Engineer: The target is a HicB family antitoxin from an actinomycete toxin-antitoxin system: MSERRQVLLRVDPAVHDALTRWANDEFRSVNAHIELVLRRALAEAGRMPKQAAPLPKRGRPRSTDD
The starting binder is an antibody Fv, with HC as the heavy chain and LC as the light chain: VH: QVQLQESGPGLVKPSETLSLTCTVSGGSISSSRYKWGWIRQPPGKGLEWIGSILSNGYTNYNPSLKSRVTISVDTSKNQFSLKMNSMTAADTAVYYCARLAPLESYNEDVLTDLFFDYWGQGTLVTVSS VL: QSALTQPPSVSGAPGQRVAISCTGSSADIGAGSAFHWYQQLPRTAPKLLIYGDDQRPSGVPDRFSGSQSGTSASLVITGLQPEDEADYFCQSDDDLRDLYVFGTGTKVTVL

Here is the predicted structure of the unmutated complex.
Amino acid sequence: MSERRQVLLRVDPAVHDALTRWANDEFRSVNAHIELVLRRALAEAGRMPKQAAPLPKRGRPRSTDD
Amino acid sequence: QVQLQESGPGLVKPSETLSLTCTVSGGSISSSRYKWGWIRQPPGKGLEWIGSILSNGYTNYNPSLKSRVTISVDTSKNQFSLKMNSMTAADTAVYYCARLAPLESYNEDVLTDLFFDYWGQGTLVTVSS
Amino acid sequence: QSALTQPPSVSGAPGQRVAISCTGSSADIGAGSAFHWYQQLPRTAPKLLIYGDDQRPSGVPDRFSGSQSGTSASLVITGLQPEDEADYFCQSDDDLRDLYVFGTGTKVTVL
């Protein structure tokens, strides 16, 4: 698997805040959520590469039984 | 222990609206850590996710049902509800409410997968004239 | 169309091992997502059996185990017992289509 590339985004503050709220409602980091939104846009445009690795998977949760 | 219980009519006439409520006990629906979902199962068949809601009102719906489904939450009553318009015989099913929990990671700052950790007992809804 | 395919049925004698597969029908499901499993005893609600591929909640016997390999997942029951006769469903996320997808279901019969 390739190392992940970094891109600095400069976006309108209202757009940033909207993305942050959306990510929080989905239990995602802003970074993971933005990548998912980009992947959805690529797929809709028919430009999603077949070799793209899956989004990073969360590790296993620790037990916190009630 | 968190418990969920569905309530509502078991019989709906064709073209009418189904209205169900899920009452949560043993835990708070106001938690920002969980989503609350509706799932259905036609008799003898598999499970279909209908939609989910967060306590702040944020909803997700199954695209195949989205045009006729509304999910709402009433945090003061510790309840969330399902309305489904234009019911047909194909909508006859057991309807479940359930809690969606995020899969957590040690030292990870992103959560991506949710699973249904607590389920109601289910209520059969029959669509018949 | 998003789907998770399971065999319709598996069977075994008491004490034997059975395995249930769960495979995504498209490249968007089963790659990078966790799989969860539910047991549904006759005429009851589903109950969480395995989450996060291989984690057992409290109260689930260790004869139930899960694993994931590539785009598919497996539920294994060792030491099969009569009370294990039930329907078993897998579930995962379809992140691109914003869906929670359940498997087609597998009936386990204890001979």
């Amino acid at each position: 698997m390739s190392e992940r590339r970094q891109v600095l985004l400069r976006v309108d503050p209202a757009v940033h805040d909207a993305l942050t709220r959306w990510a929080n409602d989905e239990f995602r980091s802003v970074n993971a959520h933005i990548e998912l939104v980009l992947r959805r846009a690529l797929a809709e445009a028919g430009r999603m590469p077949k070799q793209a690795a899956p989004l990073p998977k969360r590790g296993r949760p620790r037990s916190t039984d009630d | 222990q968190v418990q969920l219980q569905e309530s509502g009519p078991g019989l709906v006439k064709p073209s009418e609206t189904l209205s169900l409520t899920c009452t949560v006990s043993g835990g708070s629906i106001s938690s920002s850590r969980y989503k609350w979902g509706w799932i259905r199962q036609p008799p003898g068949k598999g499970l279909e996710w209908i939609g989910s809601i967060l306590s702040n009102g944020y909803t997700n719906y199954n695209p195949s049902l989205k045009s006729r489904v509304t999910i709402s939450v009433d945090t003061s009553k510790n309840q969330f509800s399902l309305k489904m318009n234009s019911m047909t015989a194909a909508d006859t099913a057991v309807y479940y409410c359930a809690r969606l929990a995020p899969l957590e990671s040690y030292n990870e700052d992103v959560l991506t997968d949710l699973f249904f950790d607590y389920w109601g007992q289910g209520t059969l809804v029959t669509v018949s004239s | 169309q998003s789907a998770l395919t399971q065999p319709p049925s598996v069977s075994g004698a008491p004490g034997q091992r059975v395995a249930i597969s769960c495979t995504g029908s498209s490249a968007d499901i089963g790659a990078g997502s966790a799989f969860h499993w539910y047991q549904q005893l006759p005429r009851t609600a589903p109950k969480l059996l395995i989450y996060g591929d291989d984690q057992r909640p409290s109260g689930v016997p260790d004869r139930f185990s899960g694993s994931q390999s590539g785009t598919s997942a497996s539920l294994v029951i060792t030491g099969l017992q009569p009370e294990d006769e039930a329907d078993y469903f897998c579930q995962s996320d379809d992140d691109l289509r914003d869906l929670y997808v359940f498997g087609t279901g597998t009936k386990v019969t204890v001979l």
Where does it sit on the target?

Analyst: Numbering runs sequentially along each chain. HC covers an acidic and aromatic patch on the target: K35 pairs with E26 and packs against F27, L54 packs on D25 and F27, and Y58 reaches W22, D25 and E26. HC N56 and N60 add H-bonds to D25 and E26, while P102 and L114 also cover F27. LC faces a basic stretch, where L96 lies on R39 and R40 and D98 forms a salt bridge with R40. Structures and outcomes alike are computed: a model's interface score, not a laboratory measurement, decides whether a mutation counts as better or worse.

Engineer: The first trial is LC S58N, in CDR-L2. What does the longer amide side chain do?

Analyst: It is computed to be neutral, so the parent sequence stays as it is. S58 has no lasting contact with the target, and N58 finds none either. A swap between two polar residues that both stay off the target plausibly has little to change.

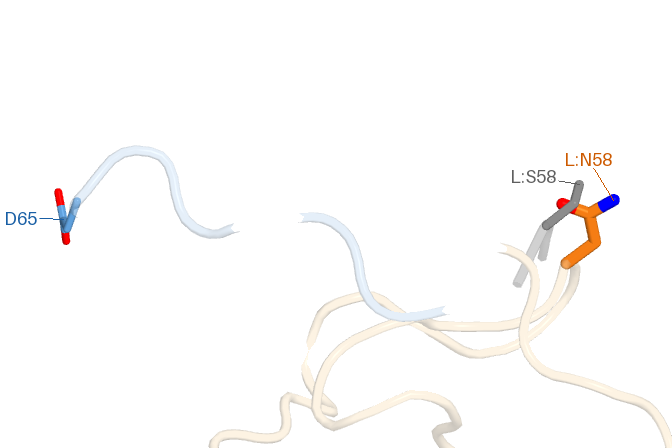
Close-up of LC S58N, with the old side chain in gray, the new one in orange and target residue D65 in blue. Dashes in these pictures mark polar contacts in a single prediction; the text counts only contacts that most of the models share.

Engineer: Next, two mutations together: HC Y58R in CDR-H2 and LC Q55Y in CDR-L2. How does the pair fare?

Analyst: The pair ranks level with the parent sequence, which is kept. HC Y58 H-bonds to target W22 and E26 and packs on both, as well as on D25. R58 keeps only D25, packing there and adding a salt bridge. On LC, Q55 just grazes target R60, whereas Y55 packs on R60 and P61. HC Y106 and E108 also gain contacts. New contacts may offset the lost ones, but the trial cannot separate the two mutations.

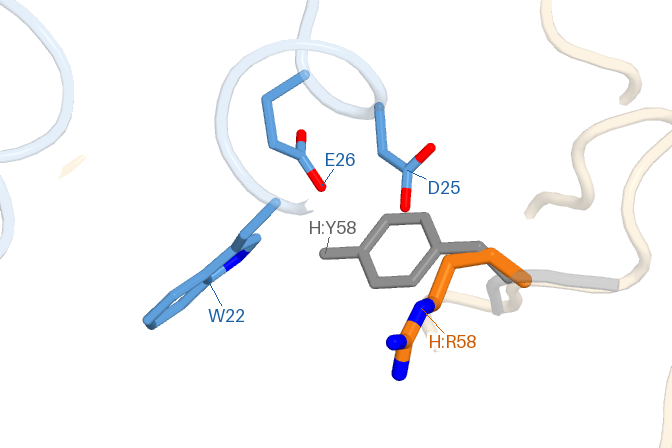
Close-up of HC Y58R with target residues W22, D25 and E26.

Engineer: Now HC K35R, in CDR-H1. It keeps the positive charge beside target E26. Is that enough?

Analyst: No, HC K35R is a poorer predicted binder, and K35 stays. The lysine forms a salt bridge with target E26 and packs on F27. The arginine's placement is too uncertain to read contacts from, so the model does not show why it loses. The result does suggest that positive charge alone is not sufficient here.

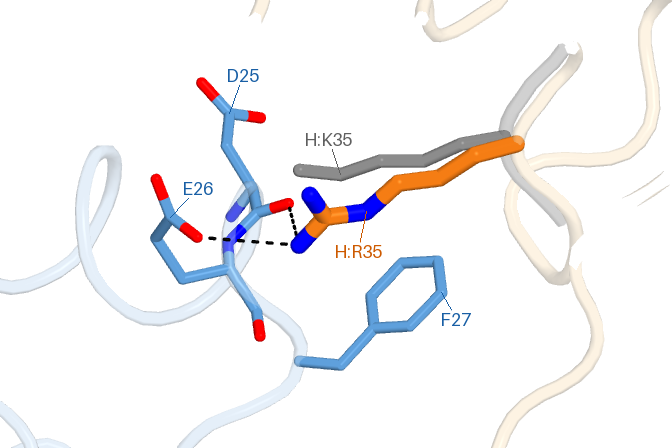
Close-up of HC K35R with target residues D25, E26 and F27.

Engineer: Another pair: HC Y58F, which removes only the tyrosine's hydroxyl, and LC D95T in CDR-L3. What happens?

Analyst: Predicted affinity neither rises nor falls, and the parent sequence carries on. HC F58 still packs on target W22, D25 and E26 but loses the H-bonds to W22 and E26. LC T95 keeps its backbone H-bond to target R40 but no longer packs on L36, while neighboring L96 gains a backbone H-bond to R40. The retained ring packing may help hold the score steady, though the effects of the two mutations remain mixed.

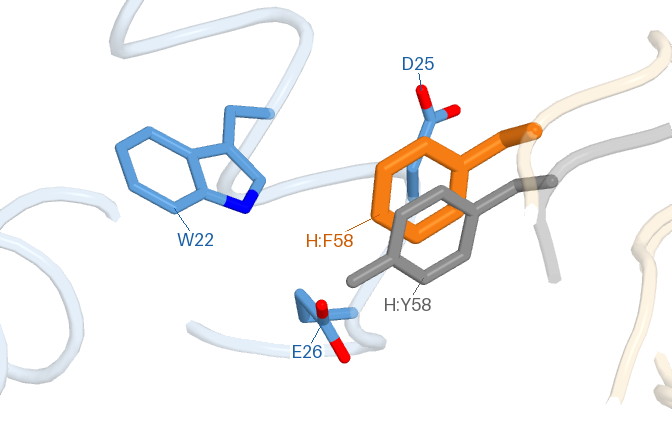
Close-up of HC Y58F with target residues W22, D25 and E26.

Engineer: LC Y51W is a framework mutation that exchanges one aromatic side chain for a larger one. Does it register?

Analyst: The calculation neither favors nor disfavors it, so Y51 remains. Neither the tyrosine nor the tryptophan makes a steady contact with the target. The extra ring probably adds little because it gains no partner there.

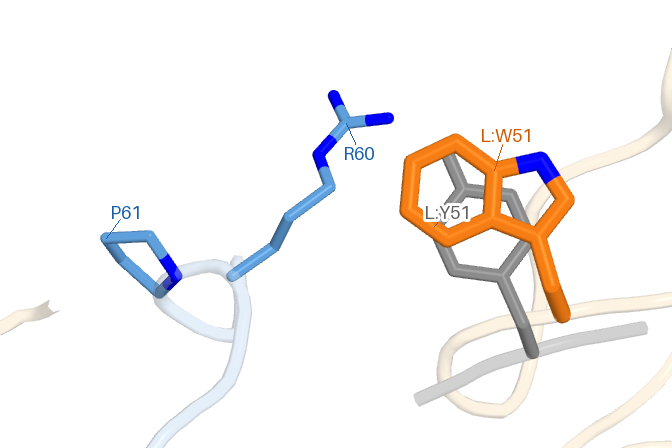
Close-up of LC Y51W with target residues R60 and P61.

Engineer: Back to LC position 95, alone this time: D95F. What does replacing the acid with an aromatic ring do?

Analyst: LC D95F is strongly favored by the calculation and becomes part of the parent sequence. D95 packs on target L36 and H-bonds to R40 through its backbone. F95 keeps both contacts and also packs on L55. A large nonpolar ring likely suits the two target leucines better than a charged side chain does. Elsewhere, HC L103 now packs on target R58, and HC D109 packs on R4 and forms a salt bridge with it, so the gain may not come from the ring alone.

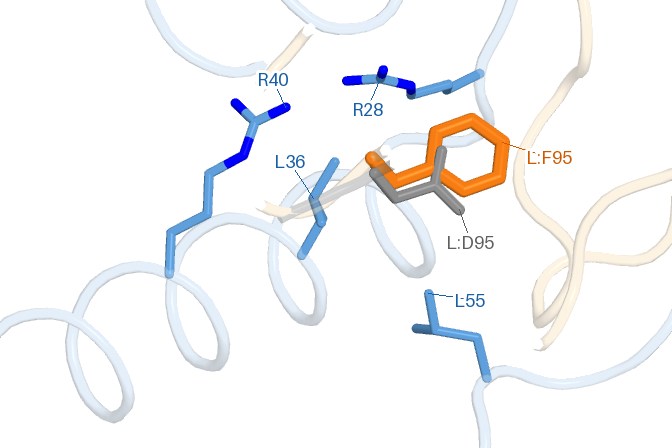
Close-up of LC D95F with target residues R28, L36, R40 and L55.

Engineer: With F95 in place, the next trial is HC E108D in CDR-H3, an acid shortened by one carbon. How does it compare?

Analyst: It shows no clear difference by the score, so E108 stays. The glutamate's backbone H-bonds to target S29, N31 and A32. The aspartate keeps the bonds to S29 and A32, loses the one to N31 and packs on S29. Since these H-bonds come from the backbone, a modest change in side-chain length plausibly matters little.

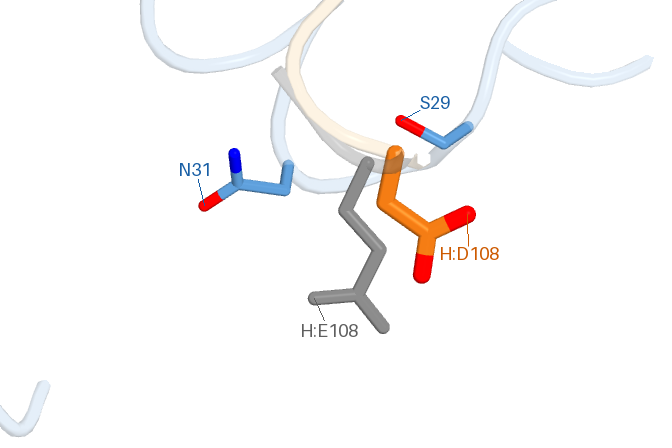
Close-up of HC E108D with target residues S29 and N31.

Engineer: LC G30D, in CDR-L1, puts a charged side chain where there is none. Does the target respond?

Analyst: The mutation is about even with the parent sequence and is not carried forward. G30 has a backbone H-bond to target K57. D30 loses it but packs on P54. One modest contact replaces another, which may be why the prediction barely moves.

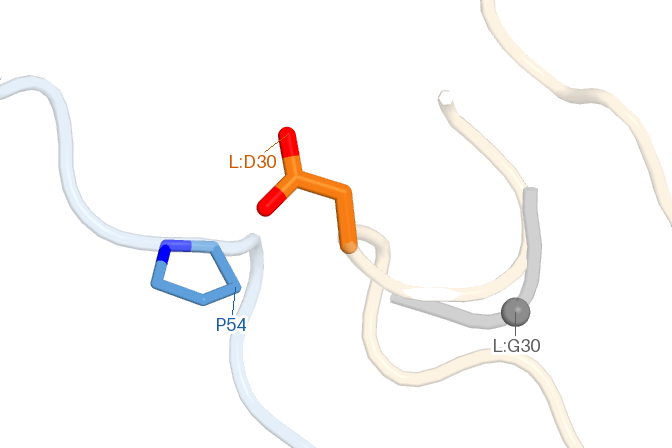
Close-up of LC G30D with target residue P54, the old binder being laid onto the new pose.

Engineer: HC Y34W, in CDR-H1, offers a bigger aromatic surface near target F27. Does it use it?

Analyst: Predicted affinity holds level, and Y34 is retained. Tyrosine and tryptophan alike only skim F27, so the added bulk gains no firm contact. HC L54 also stops packing on F27 in this model, yet the score does not clearly fall.

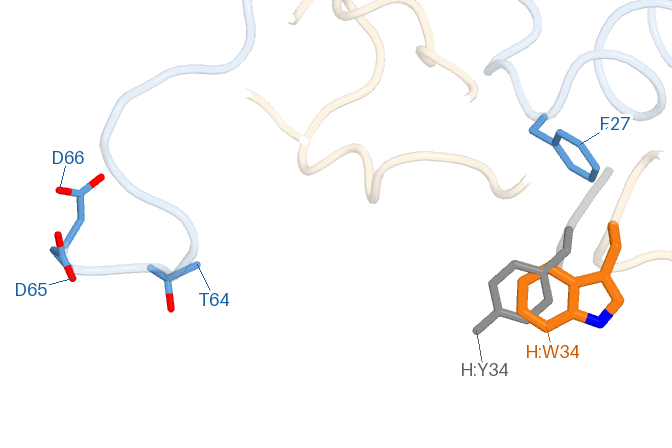
Close-up of HC Y34W with target residues F27, T64, D65 and D66.

Engineer: HC L114Y, in CDR-H3, changes a residue that packs directly on target F27. Can a tyrosine take over?

Analyst: It is far inferior by the score, and L114 stays in the parent sequence. L114 packs on target F27, while Y114 only brushes D25, E26 and F27. The larger, partly polar ring probably fits this spot less well than the compact, nonpolar leucine. The neighbors change too: HC K35 and L54 stop packing on F27, and Y58 stops packing on D25. HC R33 does begin to pack on F27, but that does not rescue the prediction.

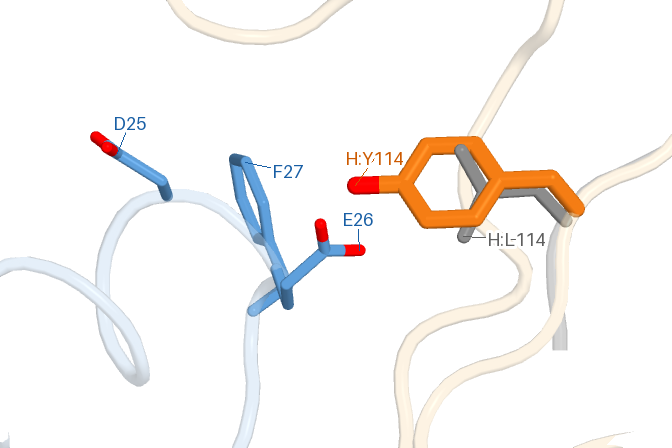
Close-up of HC L114Y with target residues D25, E26 and F27.

Engineer: Return to HC position 34 with Y34E, a charged residue instead of an aromatic one. Does this position care?

Analyst: Not detectably: HC Y34E is computed to be neutral, and the parent sequence keeps Y34. The glutamate, like the tyrosine, makes only marginal contact with target F27. With so little contact on either side of the change, the side chain's character likely has little influence here.

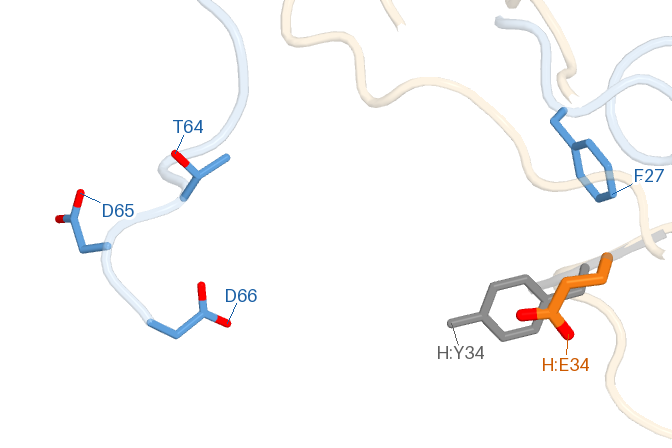
Close-up of HC Y34E with target residues F27, T64, D65 and D66.

Engineer: Two mutations again: HC S105Q in CDR-H3 and LC A31D in CDR-L1. What does the pair do?

Analyst: Together they make a better predicted binder, and both enter the parent sequence. HC S105 has no steady target contact in the parent, and Q105 only grazes F27, R28 and S29. The change at LC 31 is clearer: A31 lightly touches target P54 and L55, while D31 packs on both and its side chain H-bonds to the backbone of L55. That added polar contact may contribute, but neither mutation has been tested alone. HC Y106 also gains packing on target G59 and R60, and the LC framework exchanges one backbone H-bond to K57 for another, from S33 to G70.

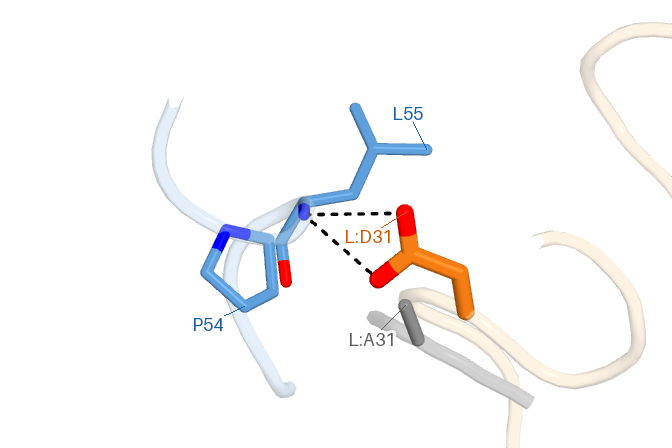
Close-up of LC A31D with target residues P54 and L55.

Engineer: LC A34D, also in CDR-L1, puts another acid near the target's basic residues. Does it help?

Analyst: It brings no clear change in predicted affinity, so A34 stays. The alanine makes no steady contact, whereas D34 forms a salt bridge with target R58. Opposite charges explain the new pairing, but the contacts do not show why it brings no gain.

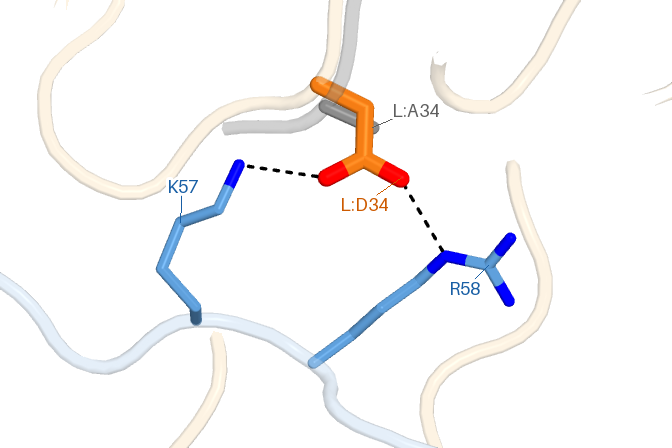
Close-up of LC A34D with target residues K57 and R58.

Engineer: Then HC L54E in CDR-H2, paired with LC S33G in CDR-L1. How does this combination rank?

Analyst: It is strongly disfavored by the calculation, and neither mutation is kept. HC L54 packs on target D25 and F27. E54 loses F27 and sits near D25 with the same negative charge, a likely source of repulsion. LC S33 only grazes target K57, while G33 gains a backbone H-bond to it. The glutamate is the more plausible cause of the drop, but the pairing leaves that unproven.

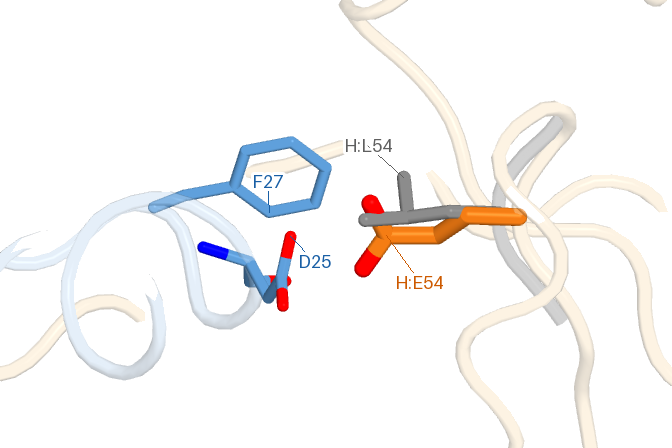
Close-up of HC L54E with target residues D25 and F27.

Engineer: HC Q105T now tests the glutamine that came in alongside LC D31. Is that glutamine needed?

Analyst: Apparently not: HC Q105T scores much as the parent sequence does, and Q105 is simply retained. Q105 barely reaches target F27, R28 and S29, and T105 makes no steady contact. HC E108 regains a backbone-to-backbone H-bond with target A32. Losing such slight side-chain contact probably costs little.

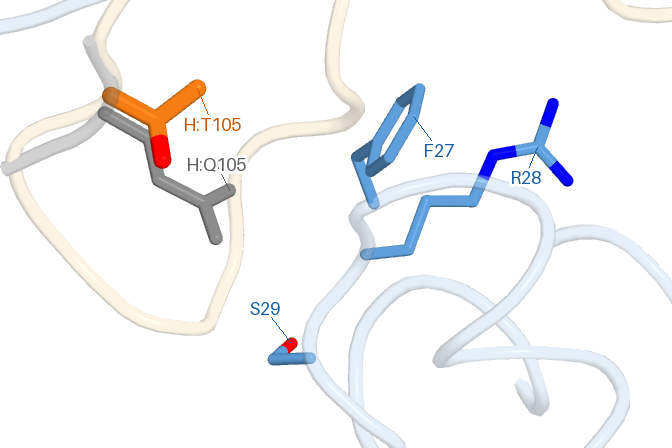
Close-up of HC Q105T with target residues F27, R28 and S29.

Engineer: HC E108P in CDR-H3, together with LC A34D again. What does proline do to the loop?

Analyst: The pair is computed to be unfavorable, so the parent sequence remains unchanged. HC P108 keeps the backbone H-bond to target S29, but HC Y106 loses its packing on R58 and G59. LC D34 forms salt bridges with target K57 and R58, and LC D53 adds one with K57. Because A34D alone is neutral in this same parent, the proline is the likelier problem, perhaps because its rigid ring restricts the loop.

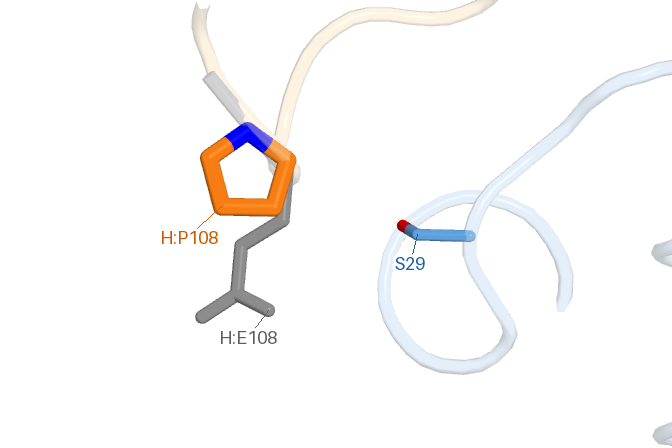
Close-up of HC E108P with target residue S29.

Engineer: Which sequence is best overall, then?

Analyst: It is the start plus LC D95F, HC S105Q and LC A31D, and it is a far better predicted binder than the start. Its modelled interface carries moderate confidence, and whether it truly binds is unknown.
Best design, HC and LC: VH: QVQLQESGPGLVKPSETLSLTCTVSGGSISSSRYKWGWIRQPPGKGLEWIGSILSNGYTNYNPSLKSRVTISVDTSKNQFSLKMNSMTAADTAVYYCARLAPLEQYNEDVLTDLFFDYWGQGTLVTVSS VL: QSALTQPPSVSGAPGQRVAISCTGSSADIGDGSAFHWYQQLPRTAPKLLIYGDDQRPSGVPDRFSGSQSGTSASLVITGLQPEDEADYFCQSDDFLRDLYVFGTGTKVTVL

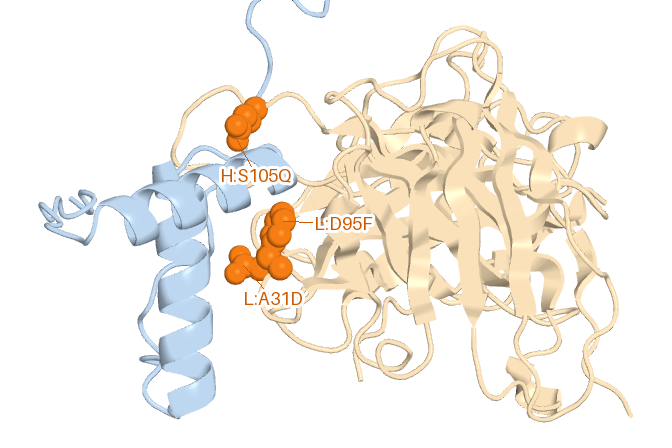
The whole final complex, with the target in pale blue, the binder in pale orange and the side chains that differ from the start as orange spheres.

Engineer: What does this target want from a binder?

Analyst: Around target F27, the predictions favor a compact nonpolar side chain at HC 114, where leucine far outranks tyrosine. HC 54 also appears to want leucine: glutamate brings negative charge near D25, though its poor result comes with a second mutation. At HC 35, the predictions favor lysine beside E26, and arginine is not an equal substitute.

On the LC side, position 95 favors a large aromatic side chain against target L36 and L55. Aspartate at LC 31 is promising for its contacts with P54 and L55, but its benefit is not isolated from HC S105Q.

Some positions are forgiving. HC 34 accepts tyrosine, tryptophan or glutamate, and HC 105 accepts glutamine or threonine. HC 58 tolerates arginine or phenylalanine, although each was tried only with a partner mutation. HC 108 accepts glutamate or aspartate, while proline there is best avoided.

Finally, a new contact is not automatically a gain. LC D34 pairs with target R58 without improving the prediction, so the predictions favor protecting the packing around F27 and filling the leucine pocket before adding more charge.